Researcher: The target is a bacterial GCN5 N-acetyltransferase, with this sequence: MAVRLATINDSTEILKVYKQYIDTAITFEYELPNKEEFKERVKGIITLYPYLVYEEEGKIIAYAYANRYKERAAYQWGAELSIYIDANYTSKGIGKILCLKLIELLKIQGVRTIYGCVTLPNDKSEKLQISLGFKKIGIYHNAGYKCGKWRDVAWFEKSIAIYDENPKEFVPITKIPEYKILKILELDHFNN

The starting minibinder is: MKLSEEQVAEIEFILDILEQALRSWFRRVFNRDDLSEDDYYDASRIYVEERDRIKRIRRAVRQ

In silico complex, binder last:
């Protein structure tokens, strides 16, 4: 059992987890991306944000990542989180472990606010957000159509650092010293 | 030459103890207040090298 940064070579195994959700409303994507398309998505994230995989017996059973909240420079201190867990491994505290490790990395990067969204209904995901200290900030009603229904999307936010007067620029994950990453990922007491 | 199931289990038990000791050592590095940036980089290099050695041994034992 280990949490580590993903590399581009993990994209195929990560896609196997994502595939489990393509026919649900948990993702608003209609068709599973092919291997090359998904690899490019992972590549576009790992140069700036943490992308974590949770391994058990050499198999990736969950992943989580942060991404830019919005493109314009004023938003650089916010990030949106995404978490996907192999359906056979839900309700084992894995999502909490991944989120807490993402938060610690994002703090080093200078992120002040994190966001999450949940396609409704999804009581488990909403409970997870609340248990992690997120606050529900609103609902986008009829945000998308999938699985024969118009779906609402709930948005959640959490402050993870002080909003100082002269914030330093966001620091890409590739510029964080490796020893700090190893401390968070491999020494954290959350996942013994 | 092939290891028995019992020999594999004994080696994996020892490897588990070594992994715990390695993590405990690395955690204690971060409990120190008197280390330089170079000291943290050196410790992390050692940690990674030994962690990867244990992984290679575990993989070889399971062949």
């Amino acid at each position: 059992m280990a949490v580590r940064l993903a590399t581009i070579n993990d994209s195929t195994e990560i896609l196997k987890v994502y595939k489990q959700y393509i026919d649900t409303a948990i993702t608003f994507e209609y068709e599973l991306p092919n291997k090359e398309e998904f690899k490019e998505r992972v590549k576009g994230i790992i140069t700036l944000y943490p992308y974590l995989v949770y391994e058990e017996e050499g198999k990736i059973i969950a992943y989580a990542y942060a991404n830019r909240y919005k493109e314009r420079a004023a938003y650089q201190w916010g990030a949106e989180l995404s978490i996907y867990i192999d359906a056979n491994y839900t309700s084992k505290g894995i999502g909490k472990i991944l989120c807490l490790k993402l938060i610690e990395l994002l703090k080093i990067q200078g992120v002040r606010t994190i966001y999450g969204c949940v396609t409704l209904p999804n009581d488990k995901s909403e409970k997870l957000q609340i248990s992690l200290g997120f606050k529900k900030i609103g609902i986008y009603h009829n945000a998308g159509y999938k699985c024969g229904k118009w779906r609402d999307v709930a948005w959640f936010e959490k402050s993870i650092a002080i909003y100082d007067e002269n914030p330093k620029e966001f620091v890409p994950i590739t510029k964080i010293p490796e020893y700090k990453i190893l401390k968070i990922l491999e020494l954290d007491h959350f996942n013994n | 030459m092939k290891l028995s199931e019992e020999q594999v289990a004994e080696i994996e038990f020892i490897l588990d103890i070594l992994e715990q000791a390695l993590r405990s050592w690395f955690r204690r590095v971060f409990n120190r207040d008197d280390l330089s940036e170079d000291d943290y980089y050196d410790a992390s290099r050692i940690y990674v090298e030994e962690r990867d050695r244990i992984k290679r041994i575990r993989r070889a034992v399971r062949q």

Modeller: All the structures and binding outcomes here come from computation, and none has been measured.

Researcher: What does tyrosine in place of Ser44, in the binder's second helix, do?

Modeller: It gives a predicted loss. Ser44 sits against the target's Tyr179, and with tyrosine there is no reliable placement for the binder. A large ring probably lacks room, so the starting design remains the incumbent.

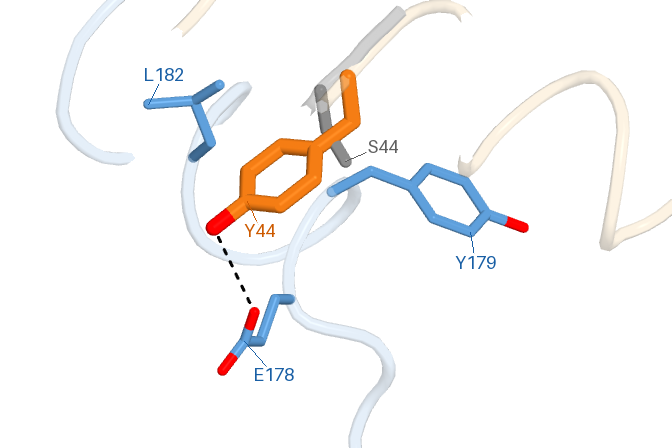
Tyrosine in place of Ser44 near the target's Glu178, Tyr179 and Leu182, with the old side chain gray, the new orange and target residues blue. Here and below, any dashes link polar atoms that lie close in one sampled model; the text counts only contacts that most of the models share.

Researcher: How about lysine in place of both Arg23, in the first helix, and Arg51, in the second, with glutamine in place of Tyr41?

Modeller: Predicted affinity is about level, so the incumbent stays. Lys51 preserves the salt bridge to the target's Glu186. Lys23 only grazes the target's Leu187, while Gln41 loses Pro177 and most contact with Tyr179. The binder's Arg27 now rests against Leu187, perhaps compensating.

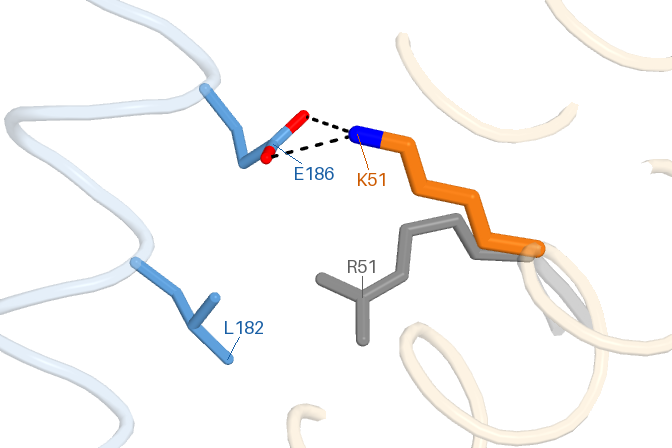
Lysine in place of Arg51, beside the target's Leu182 and Glu186.

Researcher: And leucine in place of Arg27, with alanine in place of Arg51?

Modeller: That candidate underperforms badly in silico and is dropped. Its binding mode is uncertain. Arg27, in the first helix, only brushed the target's Leu187 and His189, whereas Arg51 paired with Glu186. Losing that salt bridge is the likelier cause, though the mutations are not separated.

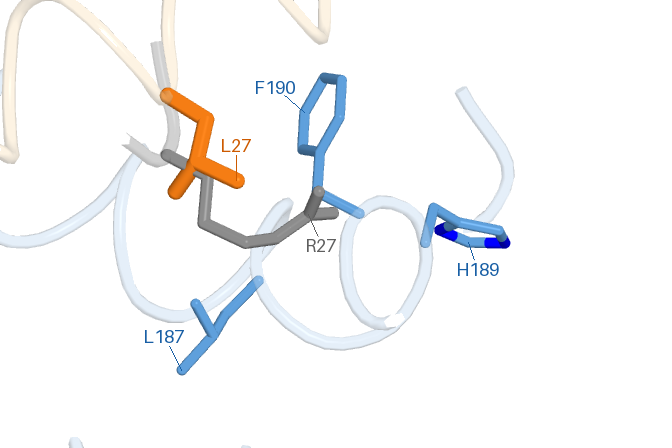
Leucine in place of Arg27, near the target's Leu187, His189 and Phe190.

Researcher: What about leucine in place of Phe30, in the first helix?

Modeller: A large predicted gain makes this the new incumbent. Phe30 touched the target's Tyr179, Lys183 and Leu187; leucine keeps only the first two, and the binder's Ser44 eases away from Tyr179. Those lost contacts don't explain the gain, but a smaller, more flexible hydrophobic side chain may fit more comfortably.

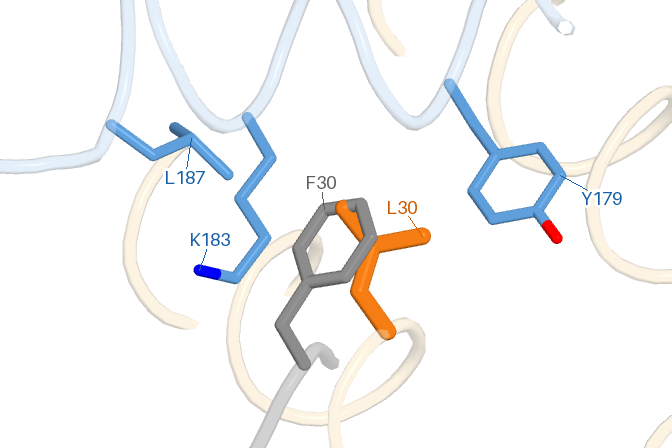
Leucine in place of Phe30, with the target's Tyr179, Lys183 and Leu187.

Researcher: With Leu30 carried forward, what does tryptophan in place of Arg23 do?

Modeller: Predicted affinity decreases sharply, and the incumbent stands. Arginine lay against the target's Leu187, but tryptophan yields no dependable complex. The rigid double ring may be too bulky, or the positive charge may matter near the target's Glu186.

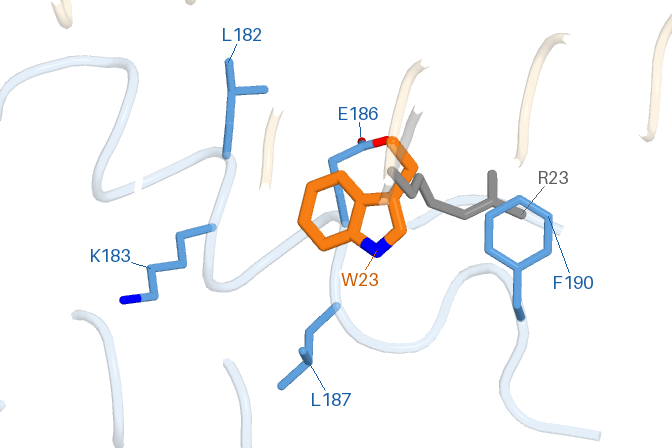
Tryptophan in place of Arg23, near the target's Glu186 and Leu187.

Researcher: And phenylalanine in place of Tyr47, in the second helix?

Modeller: It underperforms the incumbent in silico and is set aside. The ring still meets the target's Leu182 and Glu186, but without the hydroxyl it cannot hydrogen-bond to Glu186. The binder shifts, with Arg23, Phe26 and Arg27 trading Leu187 contacts for Glu186. That hydroxyl seems to help position it.

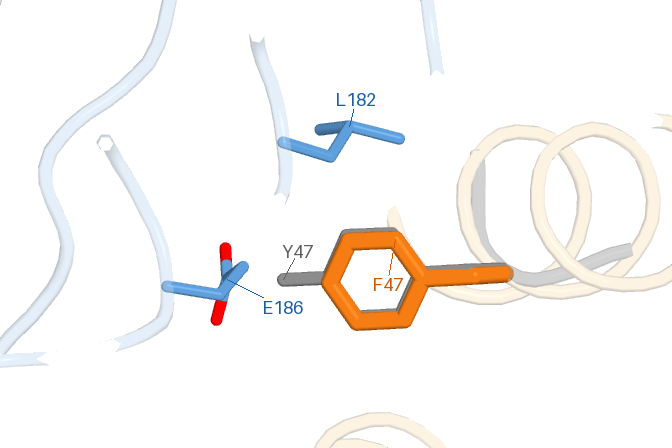
Phenylalanine in place of Tyr47 by the target's Leu182 and Glu186, with the old binder overlaid on the new pose.

Researcher: What happens with alanine in place of Arg27?

Modeller: Predicted affinity hardly moves, so the incumbent keeps its arginine. There, Arg27 hydrogen-bonds to the backbone of the target's Leu187, which alanine scarcely reaches. That bond appears to contribute little.

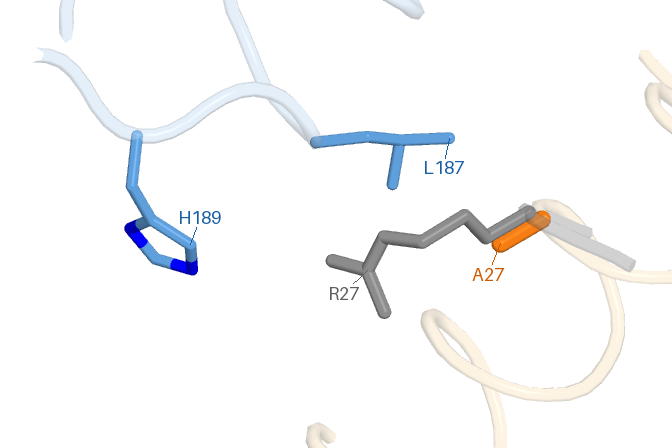
Alanine in place of Arg27, near the target's Leu187 and His189.

Researcher: Suppose we combine phenylalanine in place of Arg23, glutamine in place of Arg27 and proline in place of Ser44?

Modeller: The predicted loss is large, and none is kept. The binder has no clear docking position. Both arginines had engaged the target's Leu187, while Ser44 skimmed Glu178, Tyr179 and Leu182. Proline could distort the second helix, and phenylalanine could repeat tryptophan's problem, but blame cannot be assigned.

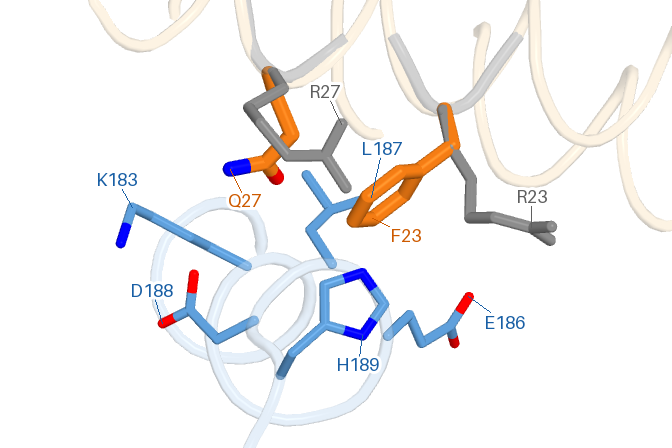
Phenylalanine in place of Arg23 and glutamine in place of Arg27, overlaid on the earlier pose near the target's Glu186, Leu187 and His189.

Researcher: What about isoleucine in place of Ser44, alone?

Modeller: Predicted affinity decreases steeply, leaving the incumbent in place. Serine's light contact with the target's Glu178, Tyr179 and Leu182 might suggest space to fill, yet isoleucine gives no trustworthy arrangement. Like tyrosine, it is probably too big.

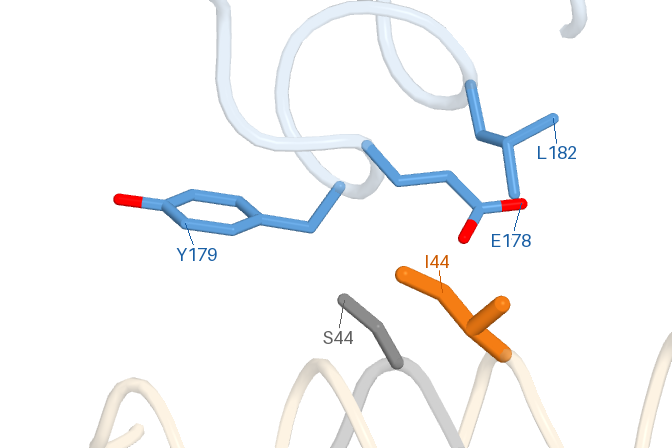
Isoleucine in place of Ser44, facing the target's Glu178, Tyr179 and Leu182.

Researcher: And tryptophan in place of Tyr47?

Modeller: It underperforms by a wide margin in silico and is discarded. As with phenylalanine, contact with the target's Leu182 and Glu186 survives, the hydrogen bond disappears and the binder moves, taking Arg23 and Phe26 off Leu187. Extra bulk may explain the steeper drop.

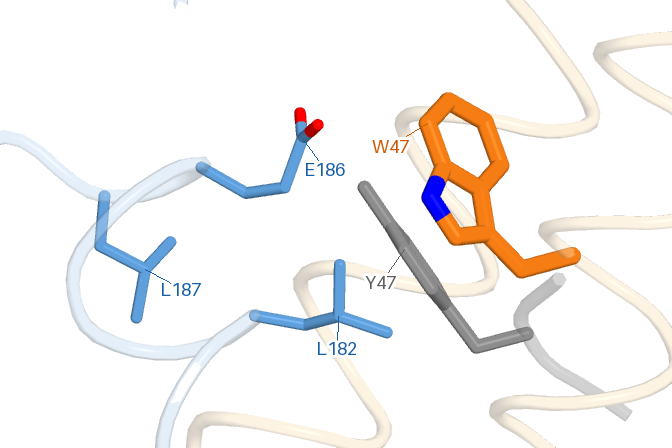
Tryptophan in place of Tyr47, with the target's Leu182, Glu186 and Leu187.

Researcher: How does a candidate fare with tyrosine in place of Phe26, arginine in place of Tyr40 and leucine in place of Arg45?

Modeller: It shows a heavy predicted loss, so the incumbent holds. No convincing complex emerges. Phe26, in the first helix, lay against the target's Leu182 and Leu187, where a hydroxyl may be unwelcome. In the second, Tyr40 touched Tyr179, and Arg45 formed a salt bridge with Glu178 that leucine cannot make. Any of these could matter.

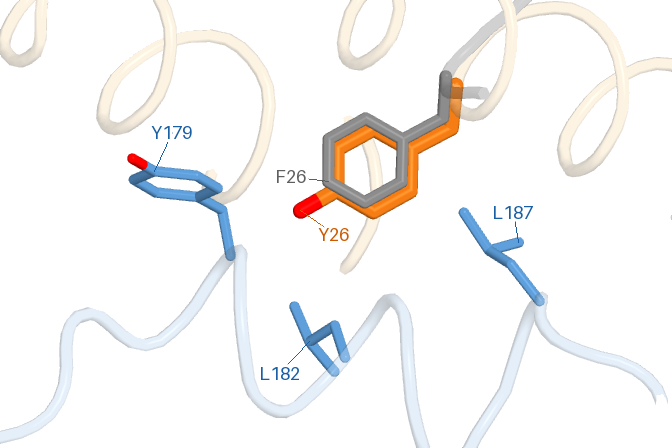
Tyrosine in place of Phe26, with the target's Tyr179, Leu182 and Leu187.

Researcher: What about lysine in place of both Arg23 and Tyr40?

Modeller: This outperforms the incumbent in silico and replaces it. Lys23 maintains contact with the target's Leu187, and Lys40 with Tyr179, presumably through their hydrocarbon stems. The binder's Phe26 and Ser44 now also settle against Tyr179. That closer fit may account for the gain, though neither lysine can be credited alone.

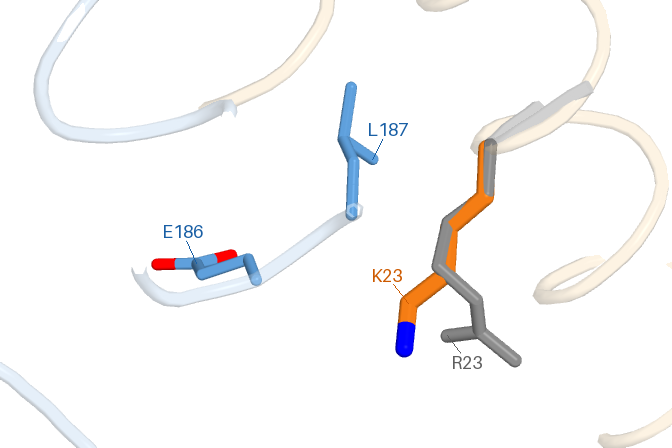
Lysine in place of Arg23, beside the target's Glu186 and Leu187.

Researcher: On that background, what of asparagine in place of Leu22, glutamate in place of Tyr41 and alanine in place of Ser44?

Modeller: Predicted affinity increases, and all three mutations enter the incumbent. Tyr41 had no persistent target contact by now, but Glu41 lies against the target's Pro177 and Tyr179 and hydrogen-bonds to the Glu178 backbone, despite their like charges. Ala44, small and helix-friendly, keeps touching Tyr179. Position 22, in the first helix, makes no lasting target contact either way. The new Glu41 contacts are a plausible, unisolated cause.

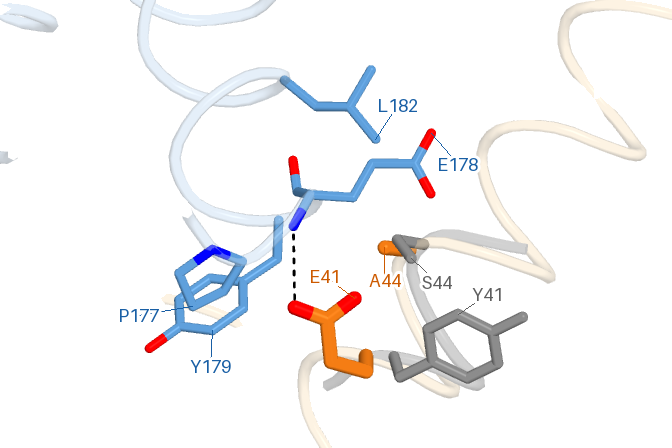
Glutamate in place of Tyr41 and alanine in place of Ser44, with the target's Pro177, Glu178 and Tyr179.

Researcher: And glutamate in place of Arg27, with glycine in place of Ala44?

Modeller: A large predicted loss leaves the incumbent unchanged, and the binder's placement becomes doubtful. Glutamate cannot donate arginine's hydrogen bond to the target's Leu187 backbone, and it brings negative charge toward Glu186. Glycine removes the methyl that met Tyr179 and may loosen the helix. Either could be responsible.

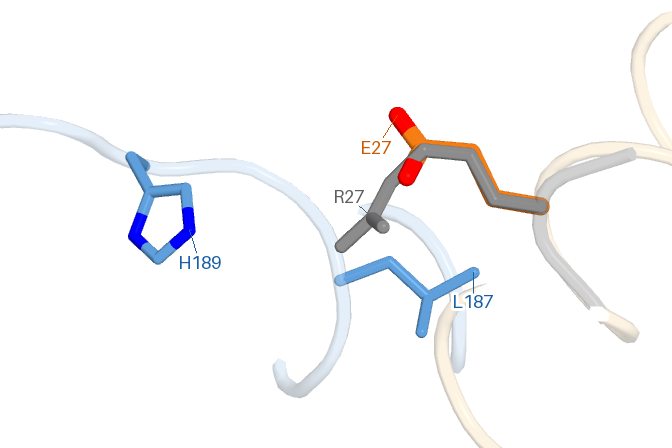
Glutamate in place of Arg27, overlaid on the earlier pose near the target's Leu187 and His189.

Researcher: What about glutamine in place of Arg27, with phenylalanine in place of Leu30?

Modeller: Predicted affinity decreases greatly, and neither is adopted. Gln27 touches the target's Leu187 but loses the backbone hydrogen bond. Phe30 meets Tyr179 and Lys183 as leucine did, while the binder's Tyr47 leaves Leu182. Since alanine was tolerated at 27 and leucine beat phenylalanine at 30, the returning ring is the stronger suspect.

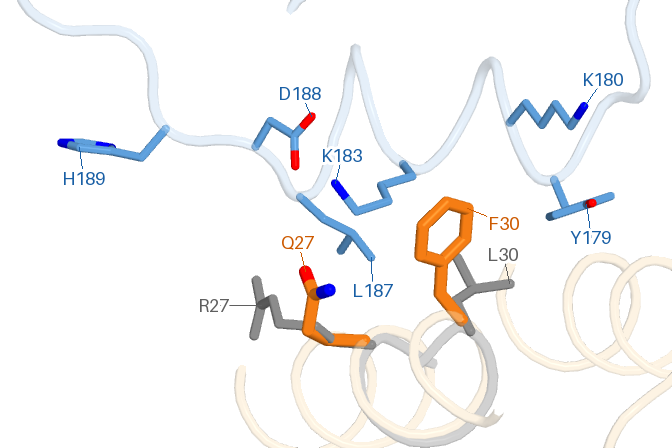
Phenylalanine in place of Leu30 and glutamine in place of Arg27, with the target's Tyr179, Lys183 and Leu187.

Researcher: Which design is best overall?

Modeller: The incumbent carrying Asn22, Lys23, Leu30, Lys40, Glu41 and Ala44. It far outperforms the start in silico, with a well-defined predicted interface. Its sequence is: MKLSEEQVAEIEFILDILEQANKSWFRRVLNRDDLSEDDKEDAARIYVEERDRIKRIRRAVRQ

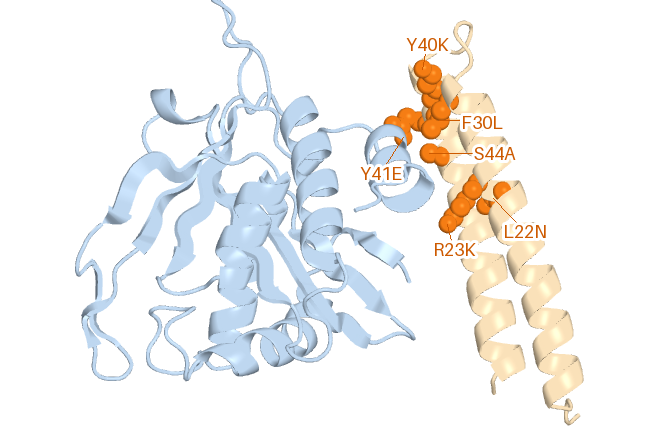
The final complex, target pale blue and binder pale orange, with side chains that differ from the start as orange spheres.

Researcher: What does this target want from a binder?

Modeller: The predictions favor a close fit along the target helix bearing Tyr179, Leu182, Lys183 and Leu187. The binder supplies hydrophobic contact through Phe26, Val48 and especially leucine rather than phenylalanine at 30. Around Tyr179, they favor a small residue at 44, flanked by Lys40 and Glu41, with Glu37 providing a hydrogen bond. The target's Glu186 is best met by Tyr47's hydroxyl and a positive side chain at 51. Lysine or arginine suits 23, while 27 tolerates alanine.

They disfavor aromatic rings at 23, bulk at 44 and replacing Tyr47 with other aromatics. Proline or glycine at 44, glutamate at 27 and alanine at 51 also look risky, although each appears only alongside other mutations.